# Side-chain choices in a minibinder against a VbhA family antitoxin

The target is an antitoxin VbhA family protein from Clostridium.

Target sequence: MNIFSEKEKRDNWDFAININQLDGEWIPSEEYMDFVKKEIKGEITTQEIRELLNKKYSSKYLEVIV

Starting binder: NKNKKKKAKKKLINFKKLMKFLEKFIEKYKDEPNLEAILVVIYYLIEPVMTSDSLRSKLKAISSAMAFLRDNGIDEDDVDELEEIFEELAQ

Predicted starting complex, target first:
Amino acid sequence: MNIFSEKEKRDNWDFAININQLDGEWIPSEEYMDFVKKEIKGEITTQEIRELLNKKYSSKYLEVIV
Amino acid sequence: NKNKKKKAKKKLINFKKLMKFLEKFIEKYKDEPNLEAILVVIYYLIEPVMTSDSLRSKLKAISSAMAFLRDNGIDEDDVDELEEIFEELAQ
């Protein structure tokens, strides 16, 4: 069972952001940071974030193909 | 236009490969106490890998994320497979 406090969730995301900083060459989209904020507050789960990313990037490239 | 469609098809195939890998990965490691921290690292990595113009920066971020996974109980074979998938996506 995966029950994390709001602080623990924030720390996990801060760590992920720090190691994926891309030398400041990449700025996360406003949409993506909304997902992060909602997960920290417990409004969505990490599973729901995976589903949202799947939908976003699958539809993005499918539109180019079709 | 054909090259754009061919590149997009490769990206979609590799992205679907990532999603399928993650489905199995989560089931395999469902009892790992650090799973959520691991998933957060993986999920945050997706958008910069898919959108950044810097291959060097993407490869560095991938390597850092994989090192974290190795330190947190993920089998070497699984880390190697995930790393390969992300490296293909970065291209």
């Amino acid at each position: 069972m995966n029950i994390f406090s709001e602080k623990e969730k924030r720390d996990n995301w801060d760590f992920a952001i720090n190691i994926n900083q891309l030398d400041g060459e990449w700025i996360p989209s406003e949409e993506y940071m909304d997902f992060v904020k909602k997960e920290i507050k417990g409004e969505i789960t990490t599973q729901e974030i995976r589903e949202l990313l799947n939908k976003k990037y699958s539809s993005k490239y499918l539109e180019v193909i079709v | 236009n054909k090259n754009k469609k061919k590149k997009a098809k490769k990206k979609l195939i590799n992205f679907k490969k990532l999603m399928k890998f993650l489905e199995k990965f989560i089931e395999k490691y469902k009892d790992e106490p650090n799973l959520e921290a691991i998933l957060v690292v993986i999920y945050y990595l997706i958008e910069p890998v898919m959108t950044s113009d810097s291959l060097r920066s993407k490869l560095k971020a991938i390597s850092s994320a994989m090192a974290f996974l190795r330190d947190n109980g993920i089998d070497e074979d699984d880390v190697d497979e995930l790393e390969e998938i992300f490296e293909e996506l970065a291209q």

All structures and binding outcomes here are computed predictions, not laboratory measurements.

## Helix 2 and its flanks

The first variant carries Y44M. In binder helix 2, Y44 lies against target W13, A16, I17, N20, W26, P28 and Y32. The substitution seems favorable to predicted binding. Methionine keeps all these contacts except N20, and its flexible chain may fit this largely hydrophobic pocket better than a rigid ring. The variant becomes the baseline, the best design so far, on which new substitutions are made.

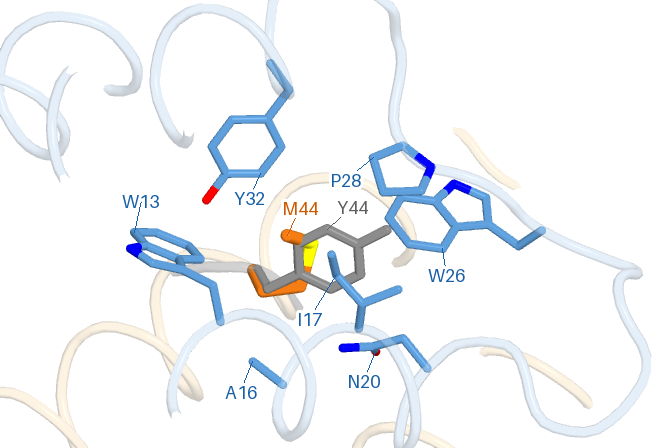
Y44M among target W13, A16, I17, N20, W26, P28 and Y32, with the old side chain gray, the new one orange and target residues blue. Here and below, any dashes link polar atoms that lie close in one sampled model; the description keeps to bonds found in a majority of the models.

Next is K5R/L39I. K5, in helix 1, rests on target I65, while L39, in helix 2, only grazes target T46. The binder is expected to bind about as tightly, so the baseline stays. R5 keeps its contact and I39 settles against T46, but binder E36 stops packing there, perhaps offsetting any gain.

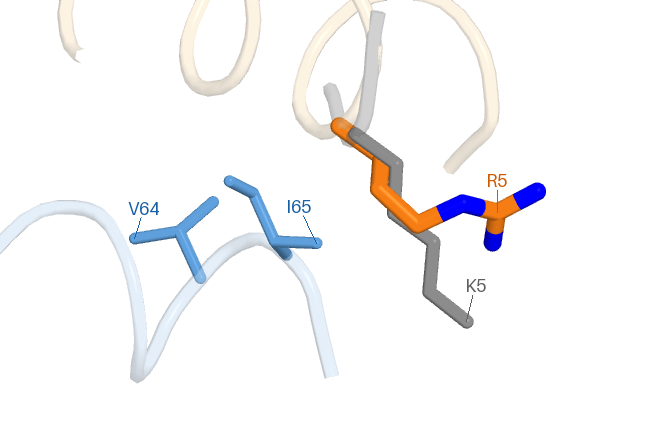
K5R near target V64 and I65.

S64T alters a helix 3 serine that just brushes target I19. We'd expect binding on par with the baseline's, and serine is kept. Threonine's extra methyl brings packing against I19, while the salt bridge from binder E47 to target K56 disappears.

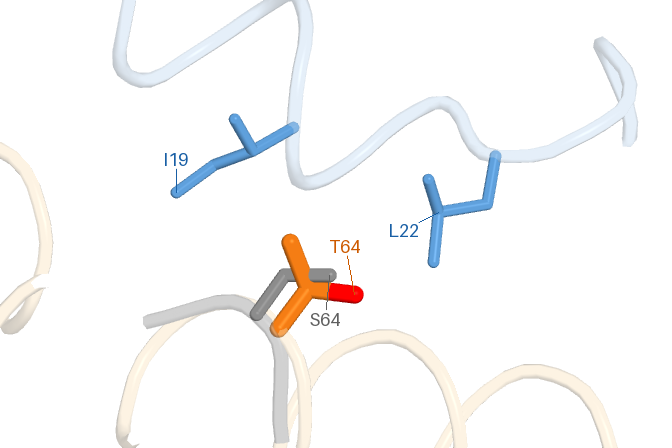
S64T beside target I19 and L22.

A37V/P48K changes two helix 2 residues: A37 hardly reaches target F4 and N12, and P48 sits against target N20 and W26. The pair appears to favor predicted binding and joins the baseline. V37 packs against N12, and K48 keeps proline's partners while hydrogen bonding to the N20 backbone. Better filling, the new bond or removing a helix-straining proline could each contribute.

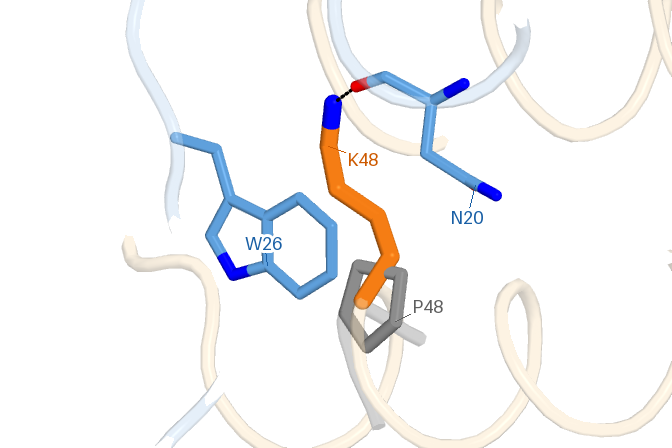
P48K with target N20 and W26.

In E36D/M50S, both sites are in helix 2. E36 touches target F4 and hydrogen bonds to T46, close to the like-charged target E39; M50 lies on target Y57 and Y61. The binder is expected to hold just as tightly, and the baseline stands. D36 retains only F4. S50 loses Y61 but gains a backbone hydrogen bond to target K60, and binder F15 now reaches Y61, possibly compensating.

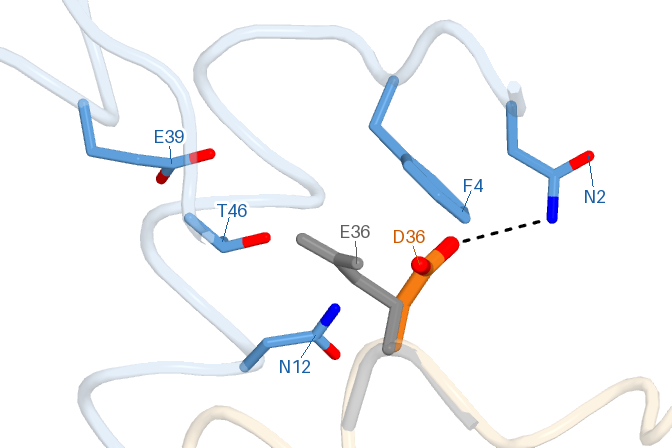
E36D near target N2, F4, N12, E39 and T46.

## The middle of helix 2

M44Y restores tyrosine where methionine contacts target W13, A16, I17, W26, P28 and Y32. We'd expect weaker binding than the baseline's, so methionine stays. Tyrosine adds target N20 to those contacts, which suggests that fit matters more here than touching more residues.

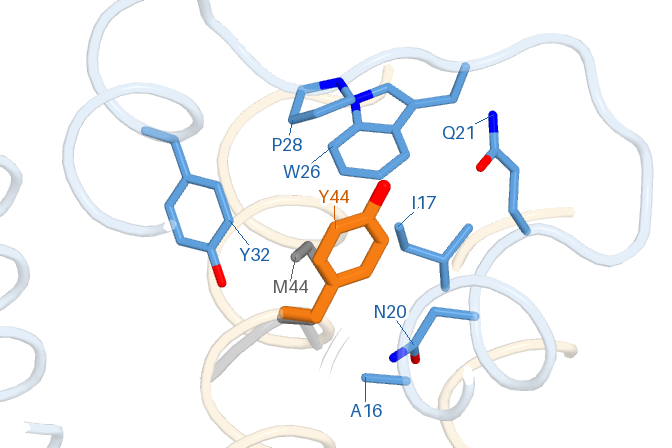
M44Y among target A16, I17, N20, Q21, W26, P28 and Y32.

V41Y enlarges a valine lying on target F15, A16 and I19. It seems inconsequential for predicted binding and is not adopted. Tyrosine meets the same residues while binder F68 loses target F15, so the ring may merely take over a neighbor's job.

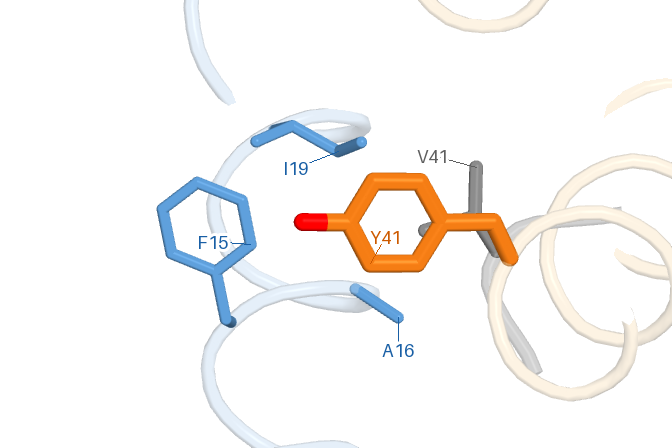
V41Y against target F15, A16 and I19.

E36S shortens the glutamate that contacts target F4 and T46 near E39. Binding is expected to be about as tight, leaving the baseline in place. Serine touches only F4. Either the lost hydrogen bond and the relieved repulsion cancel, or neither matters much.

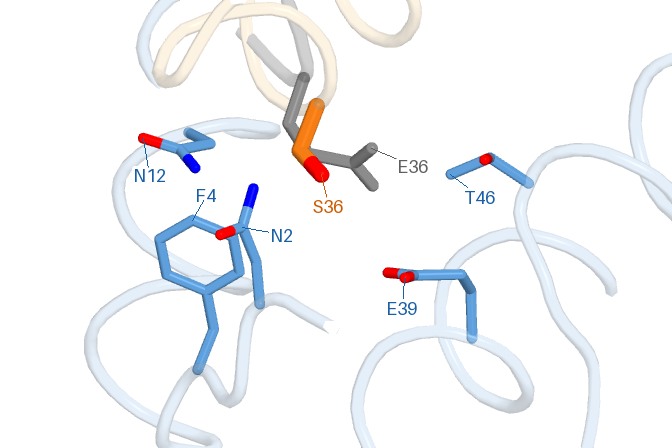
E36S near target N2, F4, N12, E39 and T46.

A8K/M44F pairs a helix 1 alanine, nestled against target Y61, V64 and I65, with the methionine in the pocket lined by target W13 and W26. We'd expect weaker binding, and the pair is dropped. K8 keeps only Y61, while F44, like tyrosine, adds target N20. Lost helix 1 packing or another rigid ring in the pocket could be responsible.

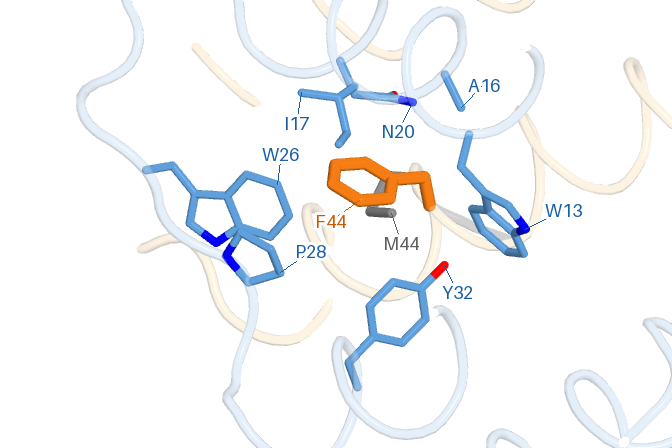
M44F among target W13, A16, I17, N20, W26, P28 and Y32.

Y43W/T51V comes next. Y43 lies against target T46, R50 and L53, with a backbone hydrogen bond to Y32; T51, further along helix 2, hydrogen bonds to target W26. The pair seems strongly unfavorable to predicted binding and is discarded. W43 reaches target W13 and I49 and bonds to the T46 backbone, but V51 has no hydroxyl and only skims W26 and Y57. The lost bond or the bulkier ring may outweigh the new contacts.

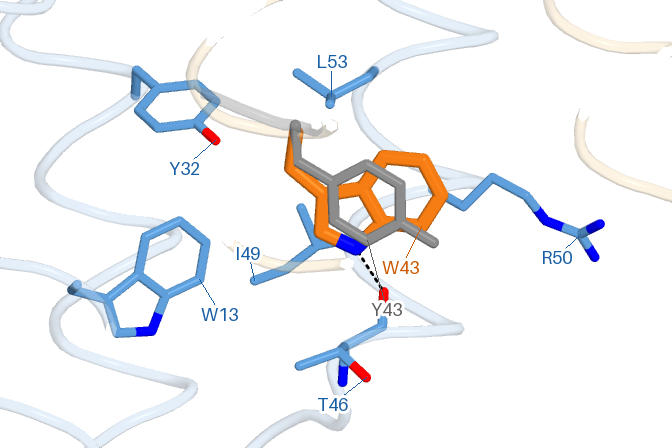
Y43W with target W13, Y32, T46, I49, R50 and L53.

Y43K/F68Y changes the same tyrosine along with F68, which rests on target F15 and I19 from helix 3. The binder is expected to bind far less tightly, so neither is kept. No reliable pose emerges from which to read contacts. Trading a well-packed ring for a positive charge beside target R50 is a plausible cause, though F68Y may contribute.

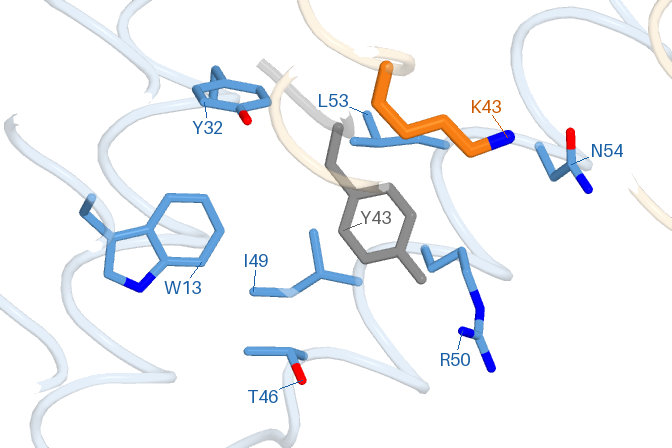
Y43K near target W13, Y32, T46, I49, R50, L53 and N54.

## Contacts around the central patch

M19R/M50L replaces two methionines: M19 in helix 1 touches target N54, and M50 spans target Y57 and Y61. We'd expect binding weaker than that of the baseline, which stays. R19 still meets N54, L50 loses Y61, and binder K16 loses its hydrogen bond to target S58. Serine at 50 also lost Y61 with no net penalty, so that loss alone is an unlikely explanation.

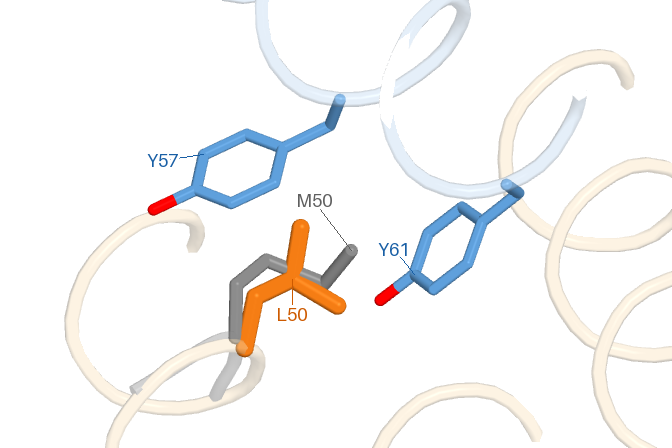
M50L beside target Y57 and Y61.

In S64T/I85L, S64 lightly brushes target I19 and L22, while I85 in helix 4 has no lasting target contact. The combination seems favorable to predicted binding and becomes the baseline. T64 packs against both residues, and L85 stays off the interface. S64T alone was neutral on an earlier baseline, so the gain may depend on the intervening substitutions or on an indirect effect of L85.

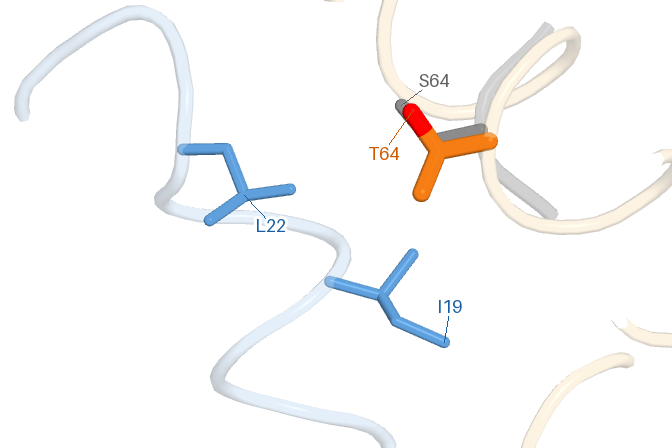
S64T against target I19 and L22.

I46Q/E47Q alters helix 2 neighbors. I46 scarcely meets target L53 and Y57. E47 packs against target W26, P28 and Y32, hydrogen bonds to S29 and Y57, and forms a salt bridge with K56. The binder is expected to bind much less tightly, and the baseline is retained. The variant has no dependable pose. Removing the charge probably disrupts this polar network, although a polar residue at 46 could also disturb the binder's own packing.

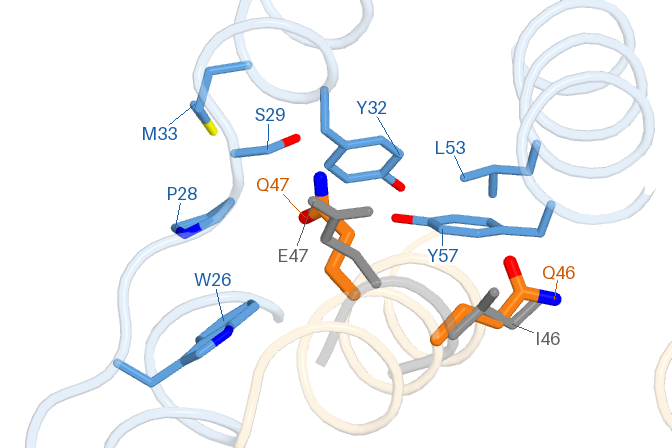
E47Q and I46Q laid onto the baseline's pose, with target W26, P28, S29, Y32, M33, L53 and Y57.

K5F/A61L enlarges two residues: K5 on target I65, and A61 of helix 3 on target N20. We'd expect weaker binding, so both are left out. Each keeps its partner and binder K48 gains a salt bridge to target D23, but T64 loses target I19. Leucine may be nudging helix 3 aside.

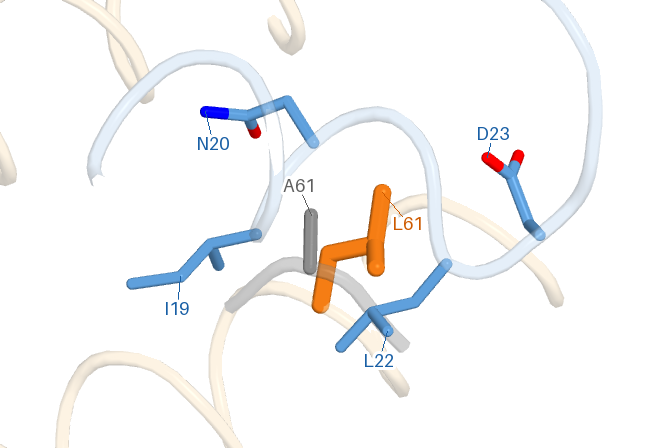
A61L near target I19, N20, L22 and D23.

## Helix 2 and the adjoining stretch of helix 1

E23N/M44I combines E23, at the fringe of target R50, with the methionine packed among target W13, I17, W26 and P28. The pair seems very unfavorable to predicted binding and is set aside. N23 hydrogen bonds to R50, while I44 gains target N20 and loses P28. Branched isoleucine may fit the pocket poorly, though losing a negative charge near R50 could also matter.

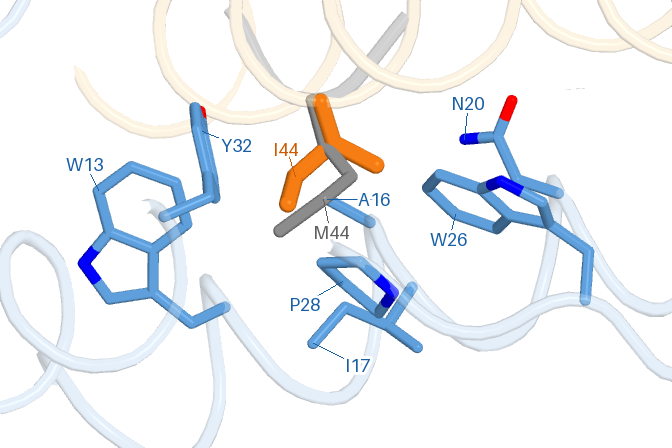
M44I among target W13, A16, I17, N20, W26, P28 and Y32.

In I26G/K48T, I26 rests on target R50, and K48 touches target N20 and W26 and bonds to the N20 backbone. The binder is expected to bind less tightly, so the baseline remains. G26 makes no stable contact, and T48 keeps only W26. Both losses could count, as could glycine's tendency to loosen a helix.

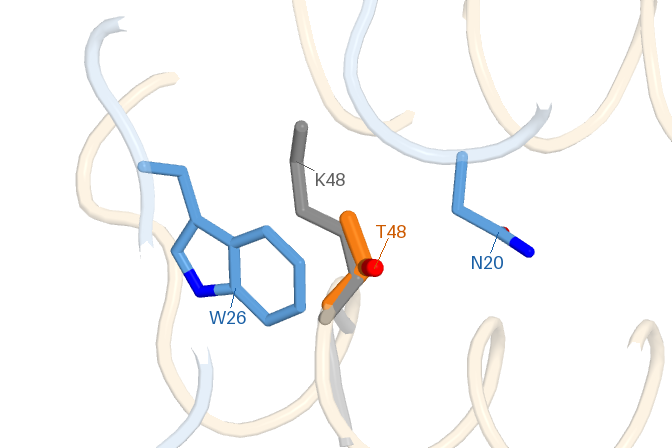
K48T with target N20 and W26.

E36Q/V40K changes the glutamate by target F4, E39 and T46, and a valine lying on target N12 and W13. We'd expect binding comparable to the baseline's, and the pair is not adopted. Q36 keeps its T46 hydrogen bond, while K40 retains valine's partners, adds T46 and forms a salt bridge with E39. The cost of stripping water from these charges may cancel the benefit.

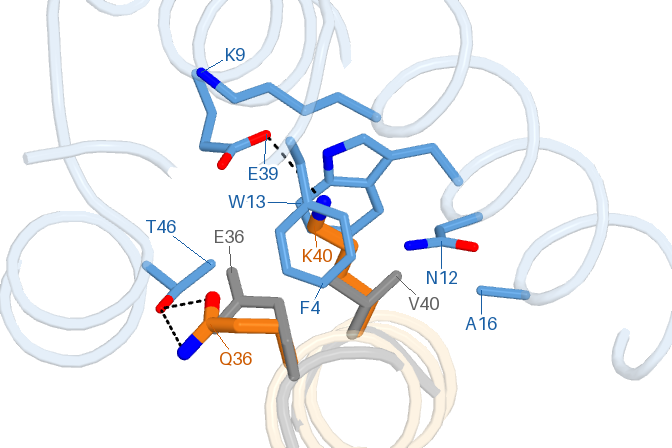
V40K and E36Q with target F4, K9, N12, W13, A16, E39 and T46.

## What the target wants from a binder

The best design carries A37V/Y44M/P48K/S64T/I85L. It has a confidently modelled interface and is predicted to bind far better than the starting binder.

Its sequence: NKNKKKKAKKKLINFKKLMKFLEKFIEKYKDEPNLEVILVVIYMLIEKVMTSDSLRSKLKAISTAMAFLRDNGIDEDDVDELEELFEELAQ

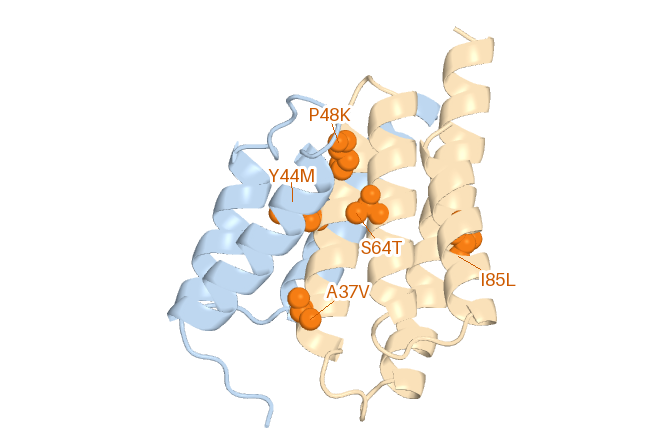
The whole complex, with the target pale blue, the binder pale orange and side chains that differ from the start as orange spheres.

Helix 2 carries the center of the interface. The predictions favor flexible, unbranched methionine at 44, the only substitution that helps on its own. They also favor keeping tyrosine at 43, glutamate at 47 facing target S29, Y57 and K56, and a hydrogen-bonding threonine at 51, and they favor valine at 37 together with lysine at 48. Evidence for these positions comes from paired substitutions.

On the flanks, the favored design keeps small alanines at 8 and 61, lays L12 and F15 along the target helix bearing Y57 and Y61, and sets T64 against target I19 and L22. Position 36 tolerates several polar residues, and 41 accepts valine or tyrosine.

The predictions argue against tyrosine at 44 and, less directly, against phenylalanine or isoleucine there, replacing Y43, or neutralizing E47. Extra contacts or a new salt bridge do not by themselves ensure stronger predicted binding.